# Mutating a 65-Residue Minibinder Against a Pentatricopeptide Repeat-Containing Protein (IRL Clade)

The target is a pentatricopeptide repeat-containing protein from the IRL clade; the sequence shown may be one domain of it.

Target sequence: MSFLRYVVSVSISNSTSCSHSLQHFNDDVVDVVSLFNRMLRNKPTPPAIEFGKILGSLVKDKLYSIVVSLSHQMELTRVTPDFVTYNTLMNSLCHLGHITFSFSILEKILKRGYRPNAITLTTIIKGLCLKGHLHQALQFHDNVLAHRY

Starting binder sequence: DEEAEKLMDLFVEYFGVDDISDEDREELKETLKDLKKNNPSIFNKLLSSNKEEFREILRKFIKLQ

Co-folded model of the target and the binder:
Amino acid sequence: MSFLRYVVSVSISNSTSCSHSLQHFNDDVVDVVSLFNRMLRNKPTPPAIEFGKILGSLVKDKLYSIVVSLSHQMELTRVTPDFVTYNTLMNSLCHLGHITFSFSILEKILKRGYRPNAITLTTIIKGLCLKGHLHQALQFHDNVLAHRY
Amino acid sequence: DEEAEKLMDLFVEYFGVDDISDEDREELKETLKDLKKNNPSIFNKLLSSNKEEFREILRKFIKLQ
């Protein structure tokens, strides 16, 4: 618990920059990404809540693309995301303008019986605002949803 | 405005969201005003819909298939 809190605290204090370029990220962000990927390889795999805490901190720093990338690594290593991770991923995809993907994450949240909260509502409403921009992402989602279910 | 508040109450009821803080209510209201500005067709459809229509509209948009 406290180790992850220290990592988050150090990352927050060192990465208050508004830059989202990977070339502009400091060593603390690189260290957090390395830690996350190392945790994915650990046997036994750490509890899902530890991954969610790291991703939540990255969202607070507006590092949305990193959140999406690390969440994708979780799927590749077959580490099942918890509700906090799904909600964080949904929010990050929404901010990146990937609304169709964000809605597919919402569907996973509802199928697993997790209860929607205020962030869930905000994400849905923002997705409706952007509806006219959604039509071209459907083939990736169809393949993923049809294959997994 | 009054329409945004009414529509917020419909979303809260449909999804069964408990205990929305005053700060969250203000953010939701602003997001709904943005919806009215950016997609007035869906805003008005949802506002005038009954419970079954509300569900169907949202289900269609969430899937976007």

Every structure and every outcome below is a prediction model's reading of the interface, not a laboratory measurement.

Variant 1. Three mutations are made to the starting design: V to L at position 17, in the loop after helix 1; I to V at position 62, in helix 4; and Y in place of L at position 64, in the C-terminal loop. V17 packs against the target's P116, N117 and L121, while I62 and L64 make only marginal contact with the target. Together the mutations are predicted to be a clear loss for binding, so the starting design remains the running best. L17 keeps N117 and L121 but loses P116, and Y64 finds no lasting partner. Nearby, the binder's F15 loses P116 and I124, and G16 loses its backbone hydrogen bond to R115. The larger side chain at 17 may disturb this loop, though the three mutations are not separated.

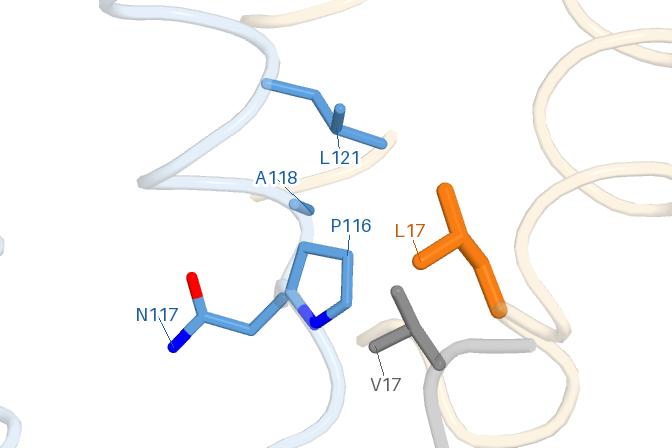
Close-up of V to L at position 17, with the old side chain gray, the new one orange, and the target's P116, N117, A118 and L121 blue. In every panel, a dashed line is a polar contact in that particular model; the text counts only contacts that most of the models share.

Variant 2. The next mutations are L to R at position 32, in helix 2; F to I at position 61, in helix 4; and L to W at position 64. L32 packs on the target's I125, F61 covers L128 and K131, and L64 only grazes T100. In this model, the trio appears to leave the binder far worse at binding the target, and it is not carried forward. No dependable placement of the binder emerges, so there are no new contacts to read. A charged arginine is probably a poor partner for hydrophobic I125, but the other two changes may share the blame.

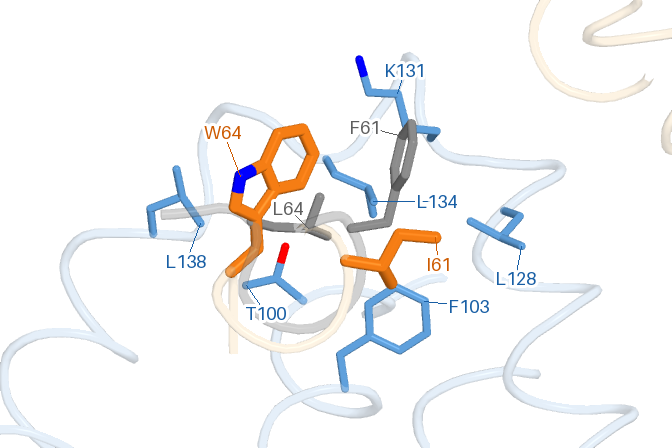
Close-up of F to I at position 61 and L to W at position 64, laid onto the earlier design's pose, with the target's T100, F103, L128, K131, L134 and L138.

Variant 3. A single mutation, L to M at position 64, exchanges one hydrophobic side chain for another in the C-terminal loop, where L64 just reaches the target's T100. The variant is predicted to associate about as readily as the running best, which stays as it is. M64 holds no steady contact with the target. Since the leucine contributes little contact to begin with, there is probably little to lose.

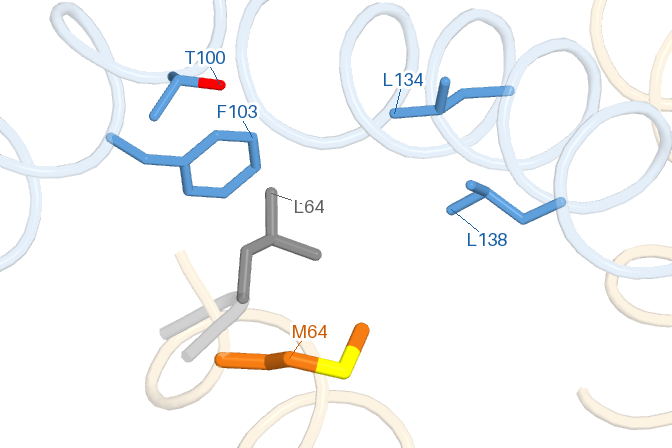
Close-up of L to M at position 64, with the target's T100, F103, L134 and L138.

Variant 4. Here F becomes V at position 11 in helix 1, D becomes I at position 34 in helix 2, and N becomes M at position 39 in the loop that follows. F11 packs on the target's L121 and I125; D34 has slight contact with C129; the side chain of N39 hydrogen-bonds to the backbone of L128. Given these mutations, the model would expect binding that is greatly diminished, and the running best stands. The binder's position is no longer predicted with confidence. Valine is much smaller than phenylalanine, and methionine's side chain cannot replace the asparagine's hydrogen bond; either loss could matter.

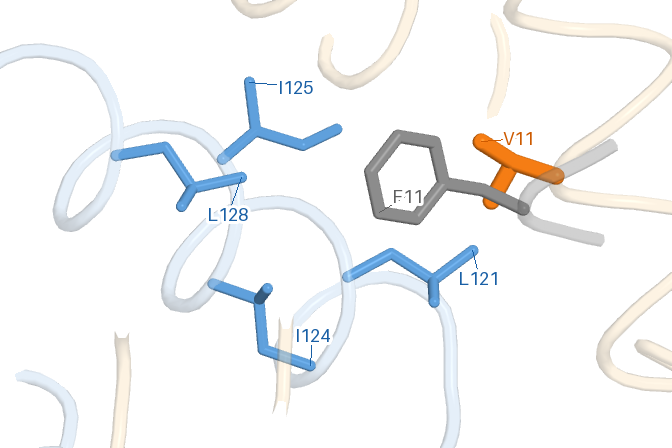
Close-up of F to V at position 11, laid onto the earlier design's pose, with the target's L121, I124, I125 and L128.

Variant 5. The mutations are G to E at position 16, in the loop after helix 1, and E to A at position 27 and L to E at position 28, both in helix 2. G16 offers a backbone hydrogen bond to the target's R115, E27 lightly meets T122, and L28 packs on L121 and T122. Looking at the three together, the predicted binding verdict is strongly unfavorable, and none is kept. The model finds no reliable bound arrangement. Placing a negative charge where L28 meets hydrophobic L121 is a plausible cause, but not an isolated one.

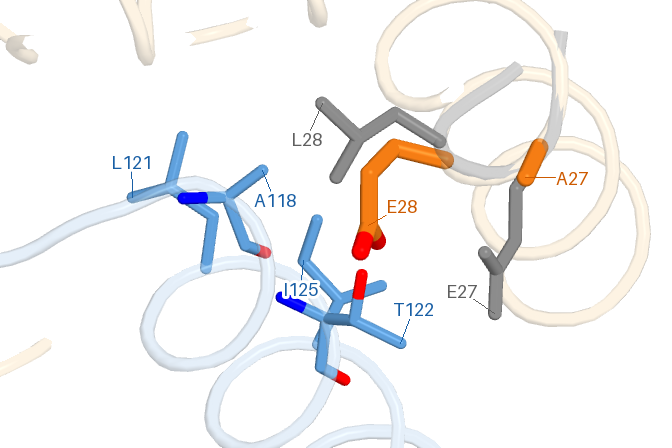
Close-up of L to E at position 28 and E to A at position 27, laid onto the earlier design's pose, with the target's A118, L121, T122 and I125.

Variant 6. F to L at position 11 is combined with D to P at position 18, in the loop before helix 2, and L to A at position 64. F11 packs on the target's L121 and I125, D18 forms a salt bridge with R115, and L64 barely reaches T100. The combination is predicted to be a loss for binding, and the starting design still leads. Its pose is too uncertain to show what replaces the old contacts. Proline has no charge with which to hold R115, and leucine lacks the aromatic ring of F11; the variant cannot say which matters more.

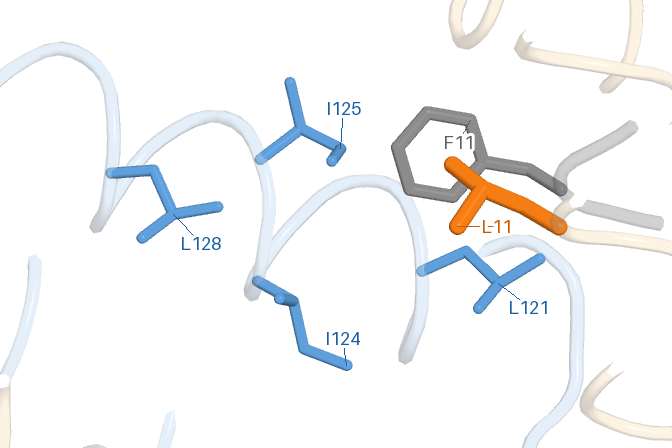
Close-up of F to L at position 11, with the target's L121, I124, I125 and L128.

Variant 7. F to A at position 15 in helix 1 joins E to L at position 27 and L to V at position 35, both in helix 2. F15 packs on the target's P116, L121 and I124; E27 has only a light touch on T122; L35 packs on I125, L128 and C129. In this model, the three mutations appear to leave the binder much worse at binding the target, so they are dropped. The prediction no longer fixes the binder in place. Alanine removes nearly all of F15's hydrophobic bulk, which may be the chief cost, although L35 also shrinks.

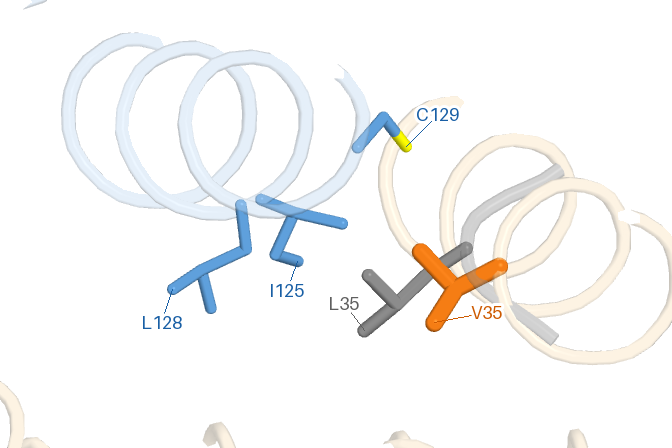
Close-up of L to V at position 35, laid onto the earlier design's pose, with the target's I125, L128 and C129.

Variant 8. One mutation is made, T to D at position 31 in helix 2, where T31 packs on the target's I125. The variant is predicted to associate far less readily than the running best, which is unchanged. No trustworthy pose remains. A negative charge is a poor match for hydrophobic I125, yet the old contact is small, and the contacts do not fully explain so large a drop.

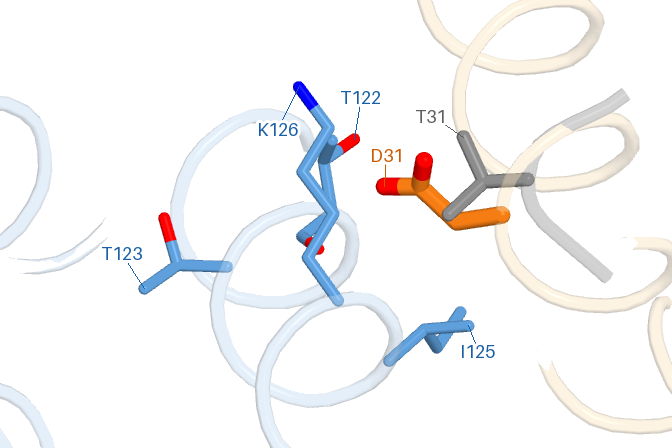
Close-up of T to D at position 31, laid onto the earlier design's pose, with the target's T122, T123, I125 and K126.

Variant 9. D becomes N at positions 18 and 34, and F becomes M at position 61. D18 holds the target's R115 by a salt bridge, D34 brushes C129, and F61 packs on L128 and K131. Given these mutations, the model would expect binding that is diminished, and the running best is retained. N18 has no steady contact, N34 still only brushes C129, and M61 keeps L128 but exchanges K131 for L134. The binder's N38 also loses C129. Asparagine carries no charge and so cannot form the salt bridge, but whether that or the change at 61 drives the result is unclear.

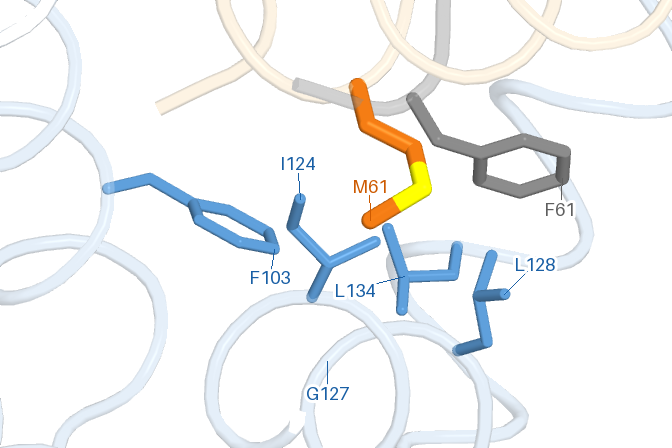
Close-up of F to M at position 61, with the old binder laid onto the new pose and the target's F103, I124, G127, L128 and L134.

Variant 10. T to D at position 31 returns, now with I to F at position 42, in helix 3, and L to S at position 64. T31 packs on the target's I125, I42 has no steady contact, and L64 scarcely reaches T100. Looking at this set, the predicted binding verdict is favorable, and all three mutations enter the running best. D31 forms a salt bridge with K126 and packs on C129, F42 packs on L128, and S64 has no steady contact. The binder's D19 gains N117 and a side-chain hydrogen bond to the backbone of A118, while L35 loses I125 and C129. The opposite charges of D31 and K126 plausibly help, but the same aspartate alone fared badly, so its value seems to depend on its companions.

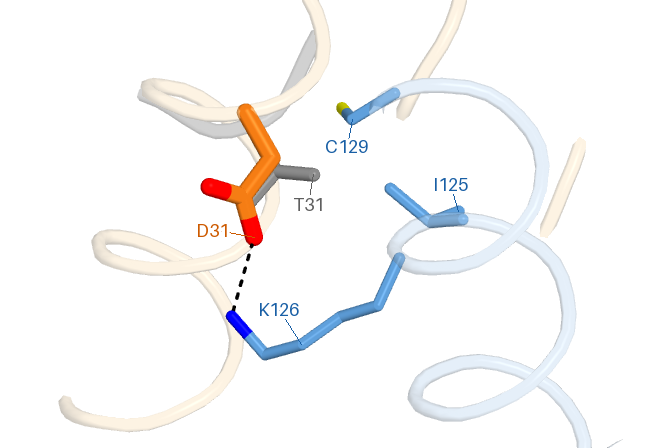
Close-up of T to D at position 31, with the old binder laid onto the new pose and the target's I125, K126 and C129.

Variant 11. On this new background, F becomes N at position 11, D becomes A at position 19 in the loop before helix 2, and L becomes M at position 58 in helix 4. F11 packs on the target's L121 and I125, D19 packs on N117 and A118 and hydrogen-bonds to the backbone of A118, and L58 packs on L128. The set is predicted to be a severe loss for binding and is set aside. The model cannot place the binder securely. Polar asparagine suits the hydrophobic L121 and I125 poorly, and alanine cannot make D19's side-chain hydrogen bond; both may contribute.

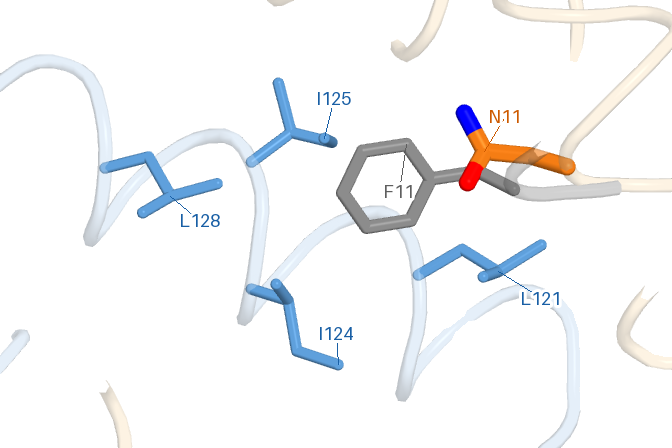
Close-up of F to N at position 11, with the target's L121, I124, I125 and L128.

Variant 12. N to T at position 38, near the end of helix 2, accompanies F to W at position 61. N38 hydrogen-bonds to the target's H133 and packs on Q136; F61 packs on L128 and K131. In this model, the pair appears to leave the binder far worse at binding the target, and the running best does not move. The predicted arrangement becomes unreliable. Tryptophan is aromatic but larger than phenylalanine, so its size may be the difficulty, though the change at 38 is an equal suspect.

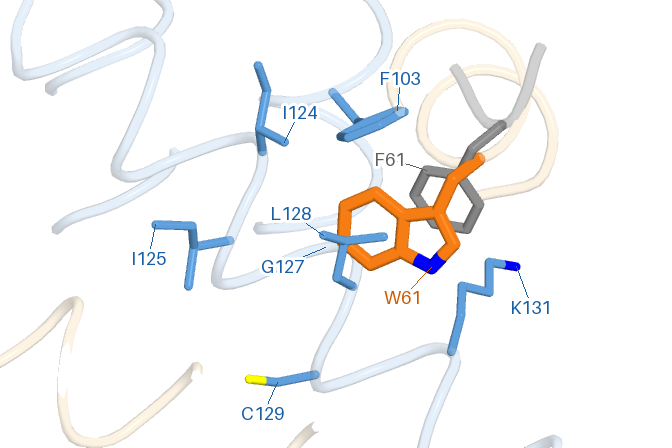
Close-up of F to W at position 61, laid onto the earlier design's pose, with the target's F103, I124, I125, G127, L128, C129 and K131.

Variant 13. I becomes V at position 57 in helix 4, a residue without steady target contact. This variant is predicted to associate more readily than the running best, and V57 is carried forward. V57 itself still touches nothing on the target, but the binder's R55 now packs on L110, and I62 on I99 and T100. The smaller side chain may let helix 4 settle slightly differently; the contacts do not show how.

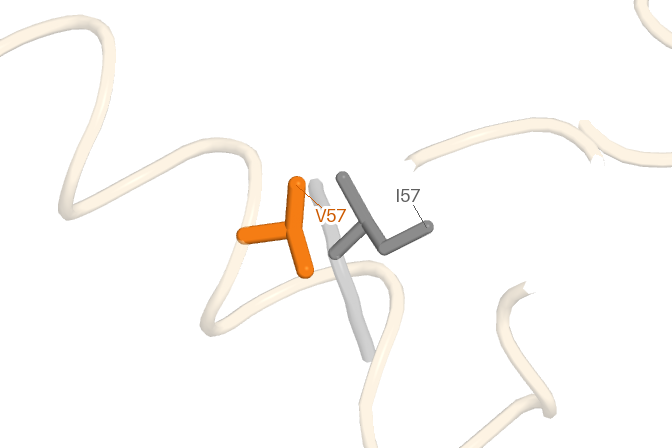
Close-up of I to V at position 57, where no target residue is close enough to be drawn.

Variant 14. F to L at position 15 in helix 1 is tested alone. F15 packs on the target's P116 and I124. Given this mutation, the model would expect binding that is greatly diminished, so F15 stays. The binder loses its well-defined pose. Leucine is hydrophobic too, which suggests that the size or aromatic ring of phenylalanine matters here.

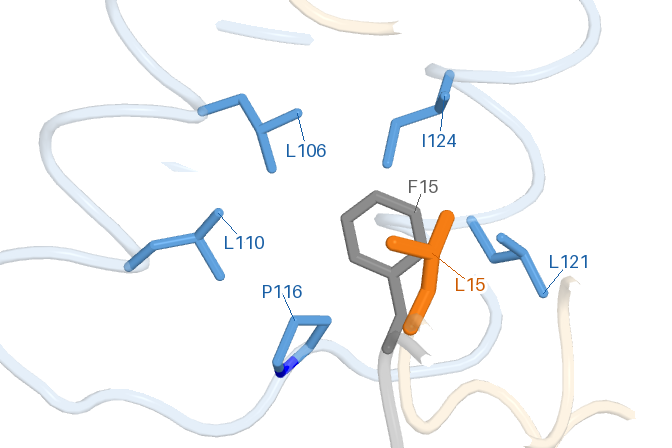
Close-up of F to L at position 15, laid onto the earlier design's pose, with the target's L106, L110, P116, L121 and I124.

Variant 15. D to N at position 18 is paired with I to V at position 62. D18 forms a salt bridge with the target's R115; I62 packs on I99, T100, F103 and L128, and its backbone hydrogen-bonds to T100. Looking at the pair, the predicted binding verdict is favorable, and both mutations join the running best. N18 merely brushes R115. V62 gives up L128 but keeps its other contacts, including the backbone hydrogen bond. The contacts lost outnumber any gained, so they do not explain the improvement; they suggest only that the salt bridge is dispensable in this background.

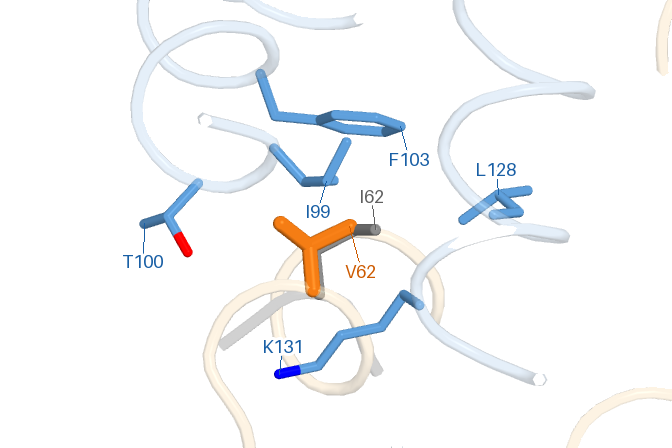
Close-up of I to V at position 62, with the target's I99, T100, F103, L128 and K131.

Variant 16. F to A at position 15 is combined with I to A at position 20, in the loop before helix 2, and K to R at position 63, in helix 4. F15 packs on the target's L110, P116 and I124, I20 lightly meets A118 and L121, and K63 has no steady contact. The trio is predicted to be a heavy loss for binding and is not adopted. No firm pose survives. Two hydrophobic side chains shrink to alanine, and the loss of F15's bulk is the likelier cause, given its wider contacts.

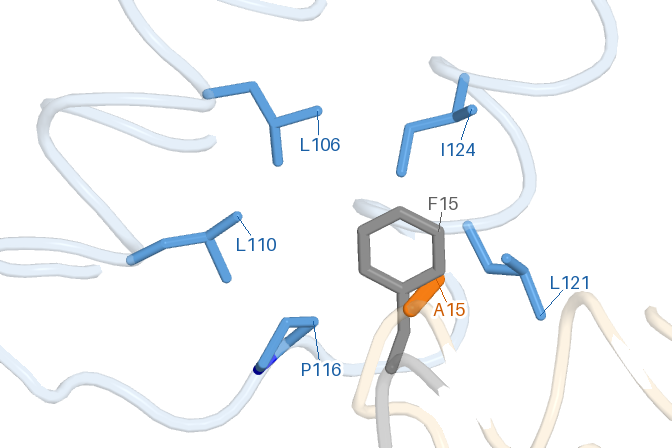
Close-up of F to A at position 15, laid onto the earlier design's pose, with the target's L106, L110, P116, L121 and I124.

The overall best is therefore the design from variant 15, carrying D18N, T31D, I42F, I57V, I62V and L64S. It is predicted to bind far better than the starting design, with a confidently modelled interface.

Final binder sequence: DEEAEKLMDLFVEYFGVNDISDEDREELKEDLKDLKKNNPSFFNKLLSSNKEEFREVLRKFVKSQ

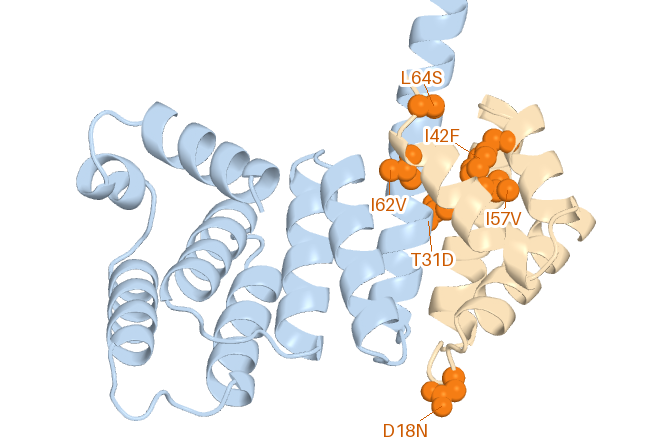
The whole final complex, with the target pale blue, the binder pale orange, and the side chains that differ from the start shown as orange spheres.

What the predictions favor is a hydrophobic core with charged and polar contacts around it. F15, against L110, P116 and I124, is the firmest lesson: leucine alone is heavily penalized, and alanine fails in both of its combinations. F11, over L121, I124, I125 and L128, also looks best left as phenylalanine, since valine, leucine and asparagine all appear in losing sets, though never alone. The same caution applies to F61 on L128 and K131, where isoleucine, methionine and tryptophan each fail in company. L28, L32 and L35 supply further hydrophobic contact along helix 2, and charges at 28 or 32 are best avoided.

Around that core, K126 favors acidic partners: E27 and D31 both reach it in the final model, but D31 is favored only alongside F42 and S64. D19 and N38 offer hydrogen bonds to A118 and H133 that seem worth keeping, while the salt bridge from D18 to R115 appears optional. Position 62 accepts valine in the final background, and position 64 needs no large side chain. Finally, V57 is a reminder that a residue touching nothing on the target can still shift the prediction, and D31 that a mutation should be judged in its background.